The target was a DUF559 domain-containing protein from Pseudomonadota.

Target sequence: MFTPFHPDMKLKAKSLRKNMTEPEKKLWFGYLRYAKAKFLRQKPIESYIVDFYCSSKKLVIELDGDSHFLTQEAINKDLKRDKILQEKYEIKVLRFLNSEVVSNFDGVCEEIERWIK

Starting minibinder sequence: SLEEFAKIVQEIIENIGDLKEAAEEAVRRIPEEDFDEYEMVLLFVAVLFNLKAKGASPELIKEIVEKMIEVIEKKGGDPQYKRLLEMLYKHLQ

Predicted starting complex, target first:
Amino acid sequence: MFTPFHPDMKLKAKSLRKNMTEPEKKLWFGYLRYAKAKFLRQKPIESYIVDFYCSSKKLVIELDGDSHFLTQEAINKDLKRDKILQEKYEIKVLRFLNSEVVSNFDGVCEEIERWIK
Amino acid sequence: SLEEFAKIVQEIIENIGDLKEAAEEAVRRIPEEDFDEYEMVLLFVAVLFNLKAKGASPELIKEIVEKMIEVIEKKGGDPQYKRLLEMLYKHLQ
């Protein structure tokens, strides 16, 4: 599925792929590279860069730091973005905390499997 | 409207002296309105941040989140909103 993006996002996405967090590395190298559905890293979509994207399943996977949820503003921004992705592109967003990836890796992978099978 | 009802939610929380009573009233009233699930969840998030700002205990926040999840489940809601509320509860402690 083609998803247009702002040109500035290309440079930012490249930087983010070079500087993945440890939980992002764990999920990518430990599971997503080998999943039965193909994922891309740091995919730009409109003015957003999503952590992992599977076009065949219309699925975004987001890893958030635990401090991400400290403000109502940040959460409302996420809710609005997810609604836009669903309405414009029929994309579902599956979110995990970085701490879930570290402490319950198998559970994270099992949940992702349910969405891609 | 959503903006109008957000003010009502804030008034409920500010004017009812018992914080648990106020939160329960807000959670009861939100699904009675003709909001879609996205709008309802925005209001639920507002309730939780107001409770945190007023010093609600972790136990109260957990209880209110459980009631919100029950509302979402009764409406056949999208599992992503249940996950969001659970993640938010962990961070508001």

All structures and binding effects described here were computed, and none was measured experimentally.

## Step 1: Positions 49 and 78

The variant with F to N at position 49 and D to E at position 78 was predicted to bind less well than the starting design, which remained the reference. Binder F49 had covered target L70, T71, Q72 and I75, whereas N49 only hydrogen-bonded to Q72. Since E78 preserved the salt bridge to target K92, the lost aromatic packing was the likelier cause.

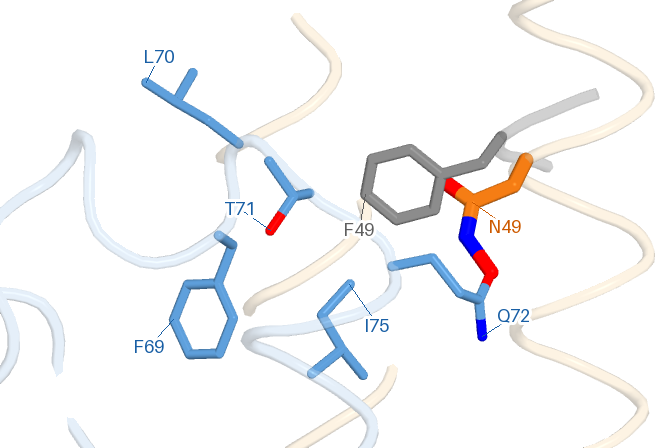
F to N at position 49, with the old side chain gray, the new orange, and target F69, L70, T71, Q72 and I75 blue. Throughout, dashed lines are the polar contacts of just the one model drawn; the text goes by what most predictions agree on, which may be fewer bonds.

## Step 2: Position 70

Introducing E to K at position 70 left predicted affinity about the same, and the mutation was not kept. Neither side chain on binder helix 4 touched the target steadily, which probably made the charge reversal tolerable.

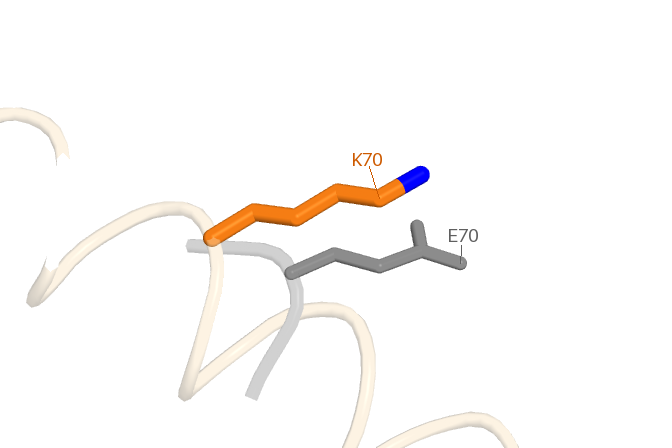
E to K at position 70, with no target residue nearby.

## Step 3: Position 88

L to A at position 88 yielded a far looser binder in the prediction, with no reliable placement on the target. L88, on binder helix 5, had rested against target I75, and a methyl group was presumably too short to replace that hydrophobic contact.

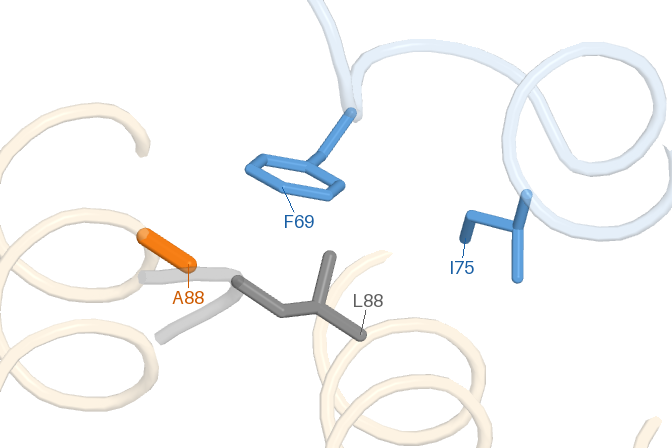
L to A at position 88, with target F69 and I75.

## Step 4: Positions 38 and 87

Y to K at position 38 with M to F at position 87 produced looser modelled binding than the reference. The pose also changed. Binder Y38 had lain against target L79, K80 and K83, but K38 paired with D82. Binder M87 had touched target F69 and R95 through L97, but F87 met S99, E100, S103 and N104. Either mutation could have driven the shift.

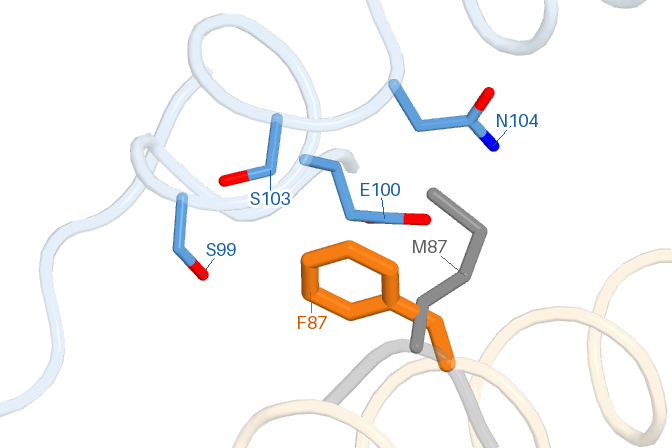
M to F at position 87, with the old binder overlaid on the new pose beside target S99, E100, S103 and N104.

## Step 5: Position 14

The binder was altered by E to Q at position 14. Its predicted grip stayed much as it was, and the reference stood. This helix 1 site had no lasting target contact, charged or neutral.

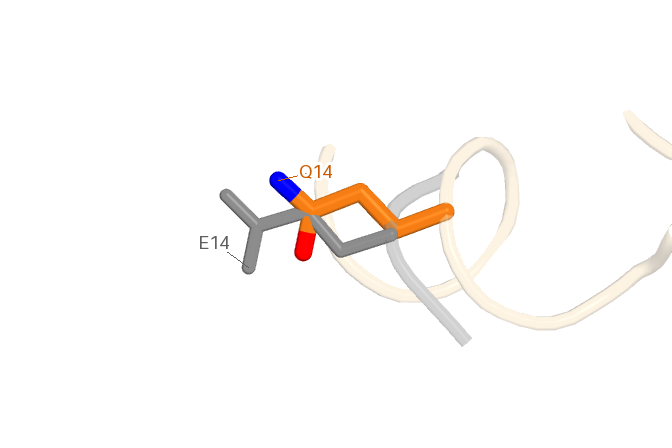
E to Q at position 14, with no target residue nearby.

## Step 6: Position 78

Once D to L at position 78 was introduced, the modelled interaction strengthened, and the variant became the reference. This loop residue exchanged a salt bridge with target K92 for packing against Q86, while binder Q80 settled against K92. Exposed ion pairs compete with water, which may explain why packing served better.

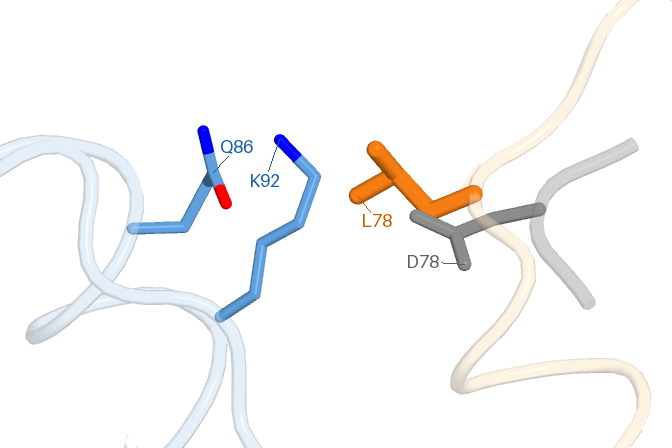
D to L at position 78, with target Q86 and K92.

## Step 7: Position 80

The variant with Q to I at position 80 behaved as a weaker binder in the prediction. Binder Q80 had leaned on target K92, but I80 only grazed V93 and W115, and binder L78 lost target Q86. The branched side chain apparently unsettled its neighbours as well.

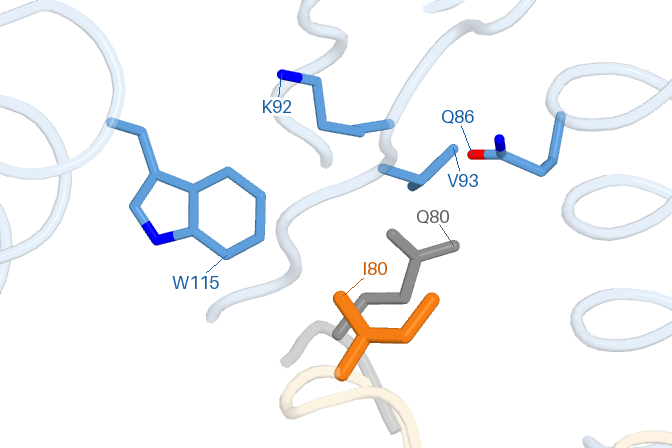
Q to I at position 80, with target Q86, K92, V93 and W115.

## Step 8: Positions 45 and 81

Introducing V to M at position 45 and Y to R at position 81 sharply decreased predicted affinity and left no dependable pose. Binder V45 had contacted target I75, and binder Y81 target L79. Extra length or a new charge could each have disrupted this hydrophobic patch.

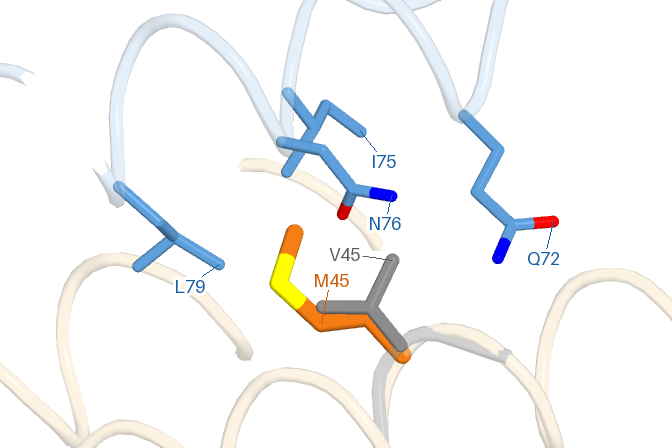
V to M at position 45, overlaid on the earlier pose beside target Q72, I75, N76 and L79.

## Step 9: Positions 83 and 91

R to E at position 83 with H to R at position 91 yielded a much looser predicted complex. Binder R83 had touched target L94 and F96, hydrogen-bonded to the R95 backbone and paired with E100. E83 made only glancing contacts, perhaps repelled by E100. Binder R91 kept a hydrogen bond to the target backbone at D66 but lost one at F69, so both mutations may have contributed.

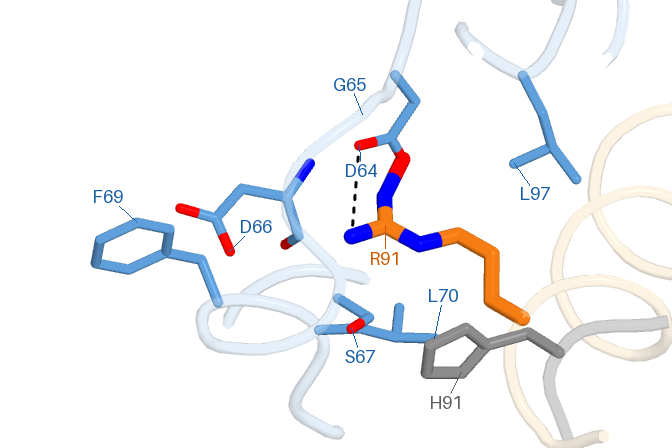
H to R at position 91, with target D66, F69, L70 and L97.

## Step 10: Positions 87 and 91

M to I at position 87 with H to A at position 91 produced tighter computed binding than the reference, and both were carried forward. Binder I87 retained target F69, R95 and L97 but released F96. A91 gave up histidine's hydrogen bonds to the target backbone and touched only F69. Compact nonpolar groups seemed to suit that ring's surroundings.

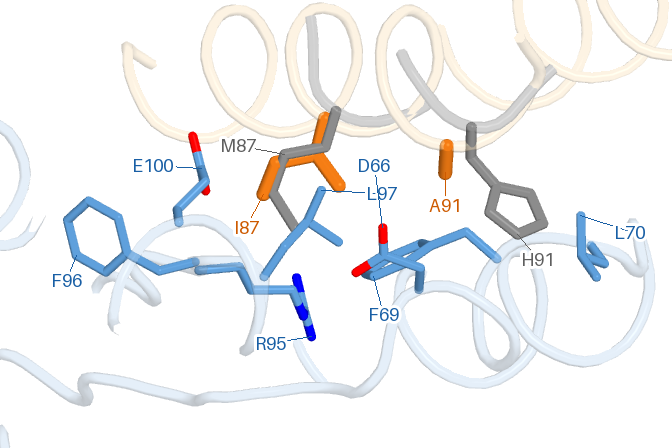
M to I at position 87 and H to A at position 91, with target D66, F69, R95, F96 and L97.

## Step 11: Positions 5 and 33

The binder received F to M at position 5 and E to S at position 33. Its modelled hold was essentially unchanged, and neither mutation was retained. Neither site, in helix 1 and a loop respectively, engaged the target steadily before or after.

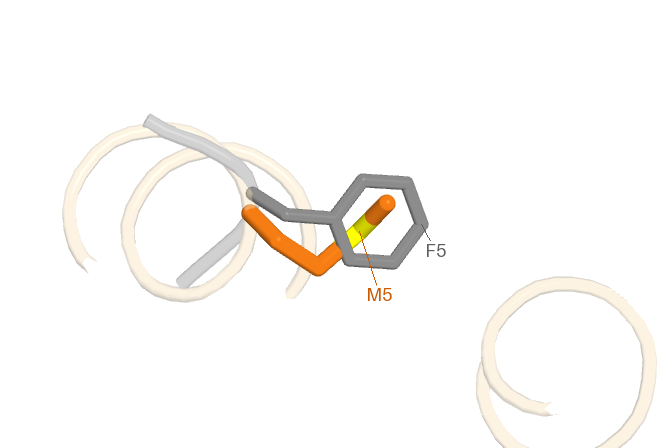
F to M at position 5, with no target residue nearby.

## Step 12: Positions 5 and 91

Once F to M at position 5 and A to H at position 91 were introduced, the predicted interaction weakened. Binder H91 regained its hydrogen bond to the target D66 backbone, while binder R83 lost target F96. Because M5 had seemed harmless in step 11, histidine was the probable liability, despite its added bond.

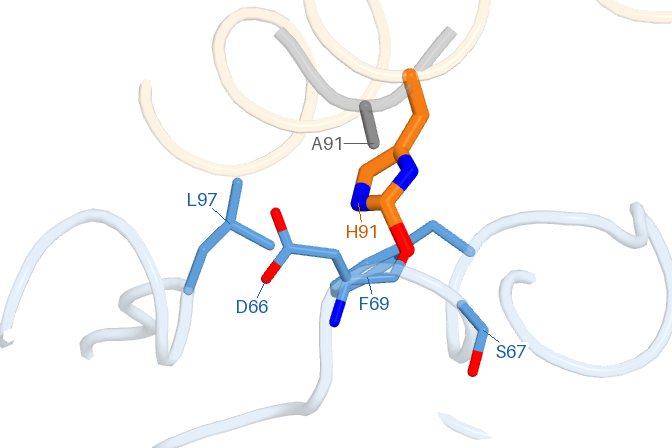
A to H at position 91, with target D66, S67, F69 and L97.

## Step 13: Positions 38 and 78

The variant with Y to A at position 38 and L to M at position 78 was modelled as a poorer binder. A38 reached target K83 but no longer L79 or K80, while M78 still met target Q86. Removal of the broad tyrosine ring was the more plausible cause.

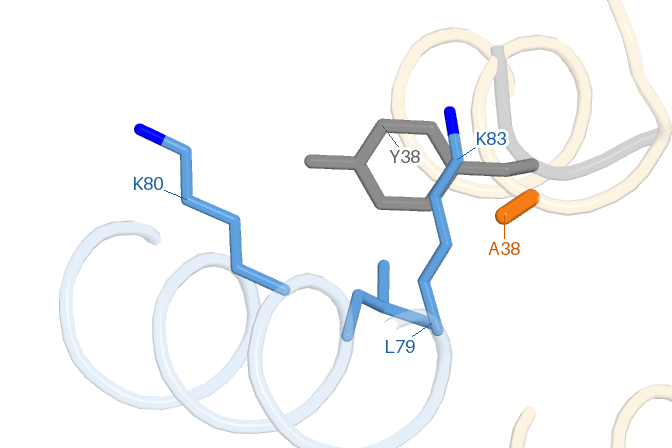
Y to A at position 38, with target L79, K80 and K83.

## Step 14: Positions 49 and 83

Introducing F to T at position 49 and R to M at position 83 greatly reduced computed affinity. Binder T49 held only target Q72, abandoning L70, T71 and I75. Binder M83 lay against target L94 and W115 but lost the bonds to the R95 backbone and E100. The two losses may have compounded.

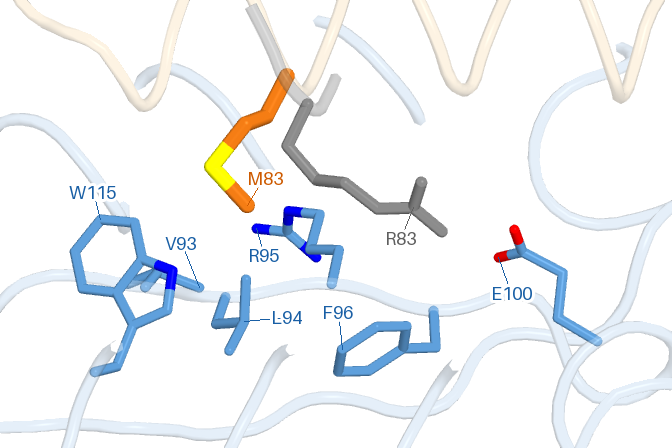
R to M at position 83, with target L94, R95, E100 and W115.

## Step 15: Positions 83 and 88

R to K at position 83 with L to G at position 88 yielded a far weaker predicted binder. Lysine preserved the salt bridge to target E100 but not the R95 backbone bond. Glycine scarcely reached target I75 and may also have destabilized the binder helix. Step 3 suggested that losing leucine could alone have sufficed.

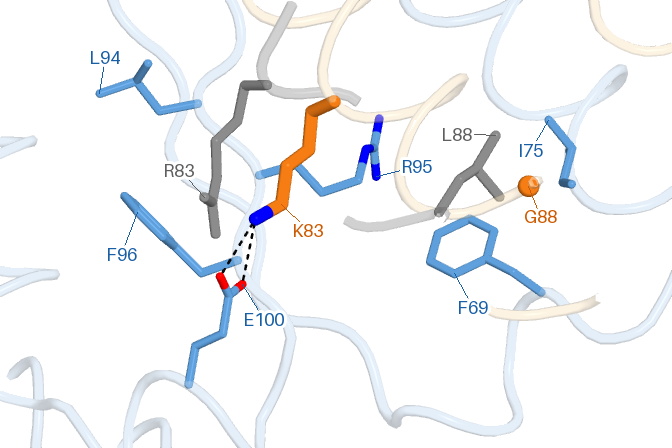
R to K at position 83 and L to G at position 88, with target I75, R95 and E100.

## Step 16: Positions 84 and 87

L to T at position 84 with I to M at position 87 produced looser predicted binding than the reference. Binder L84 had pressed against target I75 and L79, which the smaller, polar threonine merely brushed. Binder M87 recovered target F96 but undid part of step 10, so either mutation could have been costly.

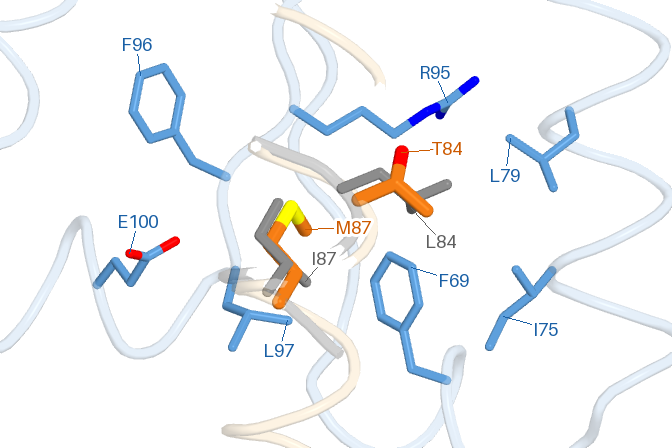
L to T at position 84 and I to M at position 87, with target F69, I75, L79 and F96.

## Step 17: Positions 8 and 83

The binder was altered by I to E at position 8 and R to N at position 83. Its predicted grip tightened, and both entered the reference. N83 surrendered target E100 and F96 but kept L94 and the R95 backbone bond, while binder I87 picked up F96. Position 8 made no steady target contact, so asparagine was the likelier contributor, though it was never tested alone.

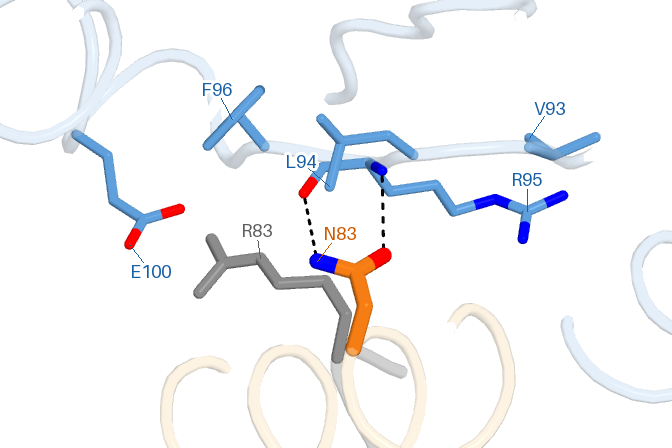
R to N at position 83, with target L94, R95, F96 and E100.

## Step 18: Positions 36 and 90

Once D to I at position 36 and K to P at position 90 were introduced, the computed interaction weakened. Position 36 only skimmed target K83 in either form. Proline removed the salt bridge from binder K90 to target E100 and, lacking a backbone NH, may have strained helix 5.

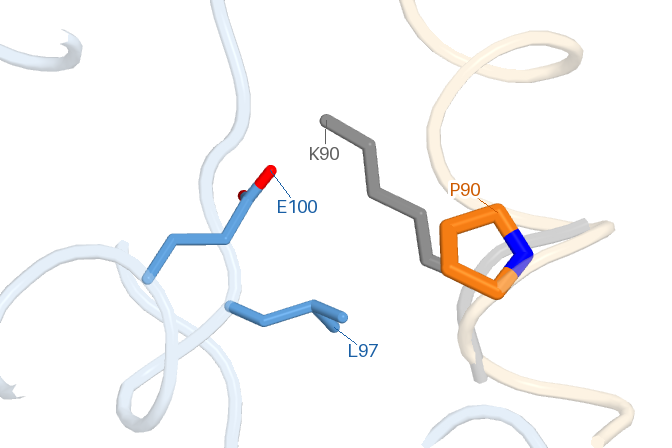
K to P at position 90, with target L97 and E100.

## Step 19: Positions 80 and 88

The variant with Q to Y at position 80 and L to V at position 88 was predicted to be a severely compromised binder. Y80 touched target Q86 but lost glutamine's hydrogen bond to it and the contact with K92. V88 still reached target I75, so the contacts did not fully explain so large a decline.

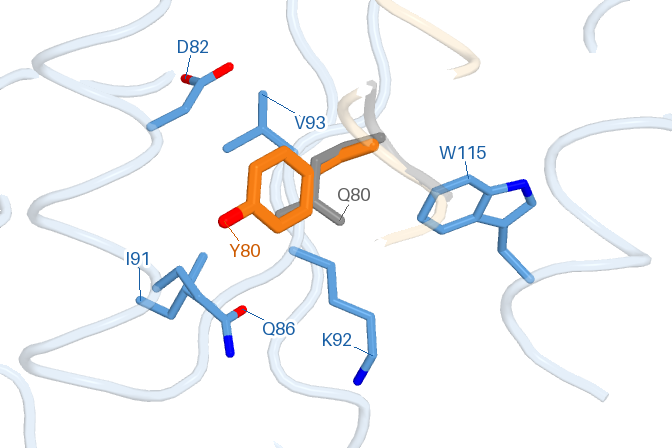
Q to Y at position 80, with target Q86, K92, V93 and W115.

## The resulting design

The best design came from step 17 and was predicted to bind far better than the start. It carried the new residues E8, L78, N83, I87 and A91.

Final sequence: SLEEFAKEVQEIIENIGDLKEAAEEAVRRIPEEDFDEYEMVLLFVAVLFNLKAKGASPELIKEIVEKMIEVIEKKGGLPQYKNLLEILYKALQ

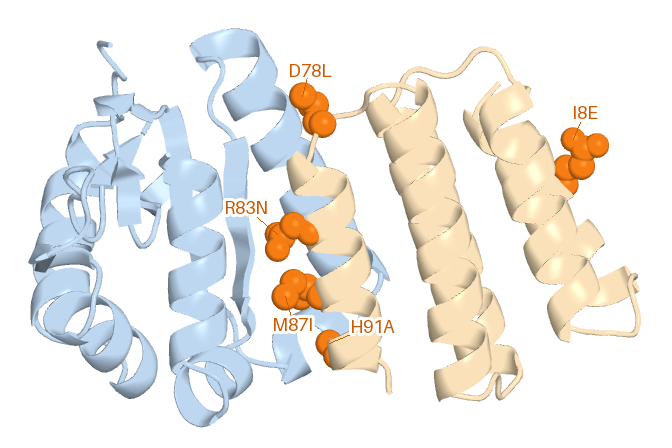
The final complex, with the target pale blue, the binder pale orange and the mutated side chains as orange spheres.

The predictions favored hydrophobic cover for the target helix bearing I75 and L79, supplied by binder aromatics Y38, F49 and Y81 and aliphatics V41, L42, V45, L84 and L88. Near target F69, they favored the compact nonpolar binder pair I87 and A91, and near target Q86 and K92, leucine at position 78 with glutamine at 80. Position 83 appeared to need a hydrogen bond to the target R95 backbone more than a positive charge, with binder K90 pairing with target E100.

The predictions argued most clearly against shortening binder L88. They also disfavored isoleucine at 80 and, on the less certain evidence of paired mutations, removing the interface aromatics, threonine at 84, proline at 90 and histidine at 91.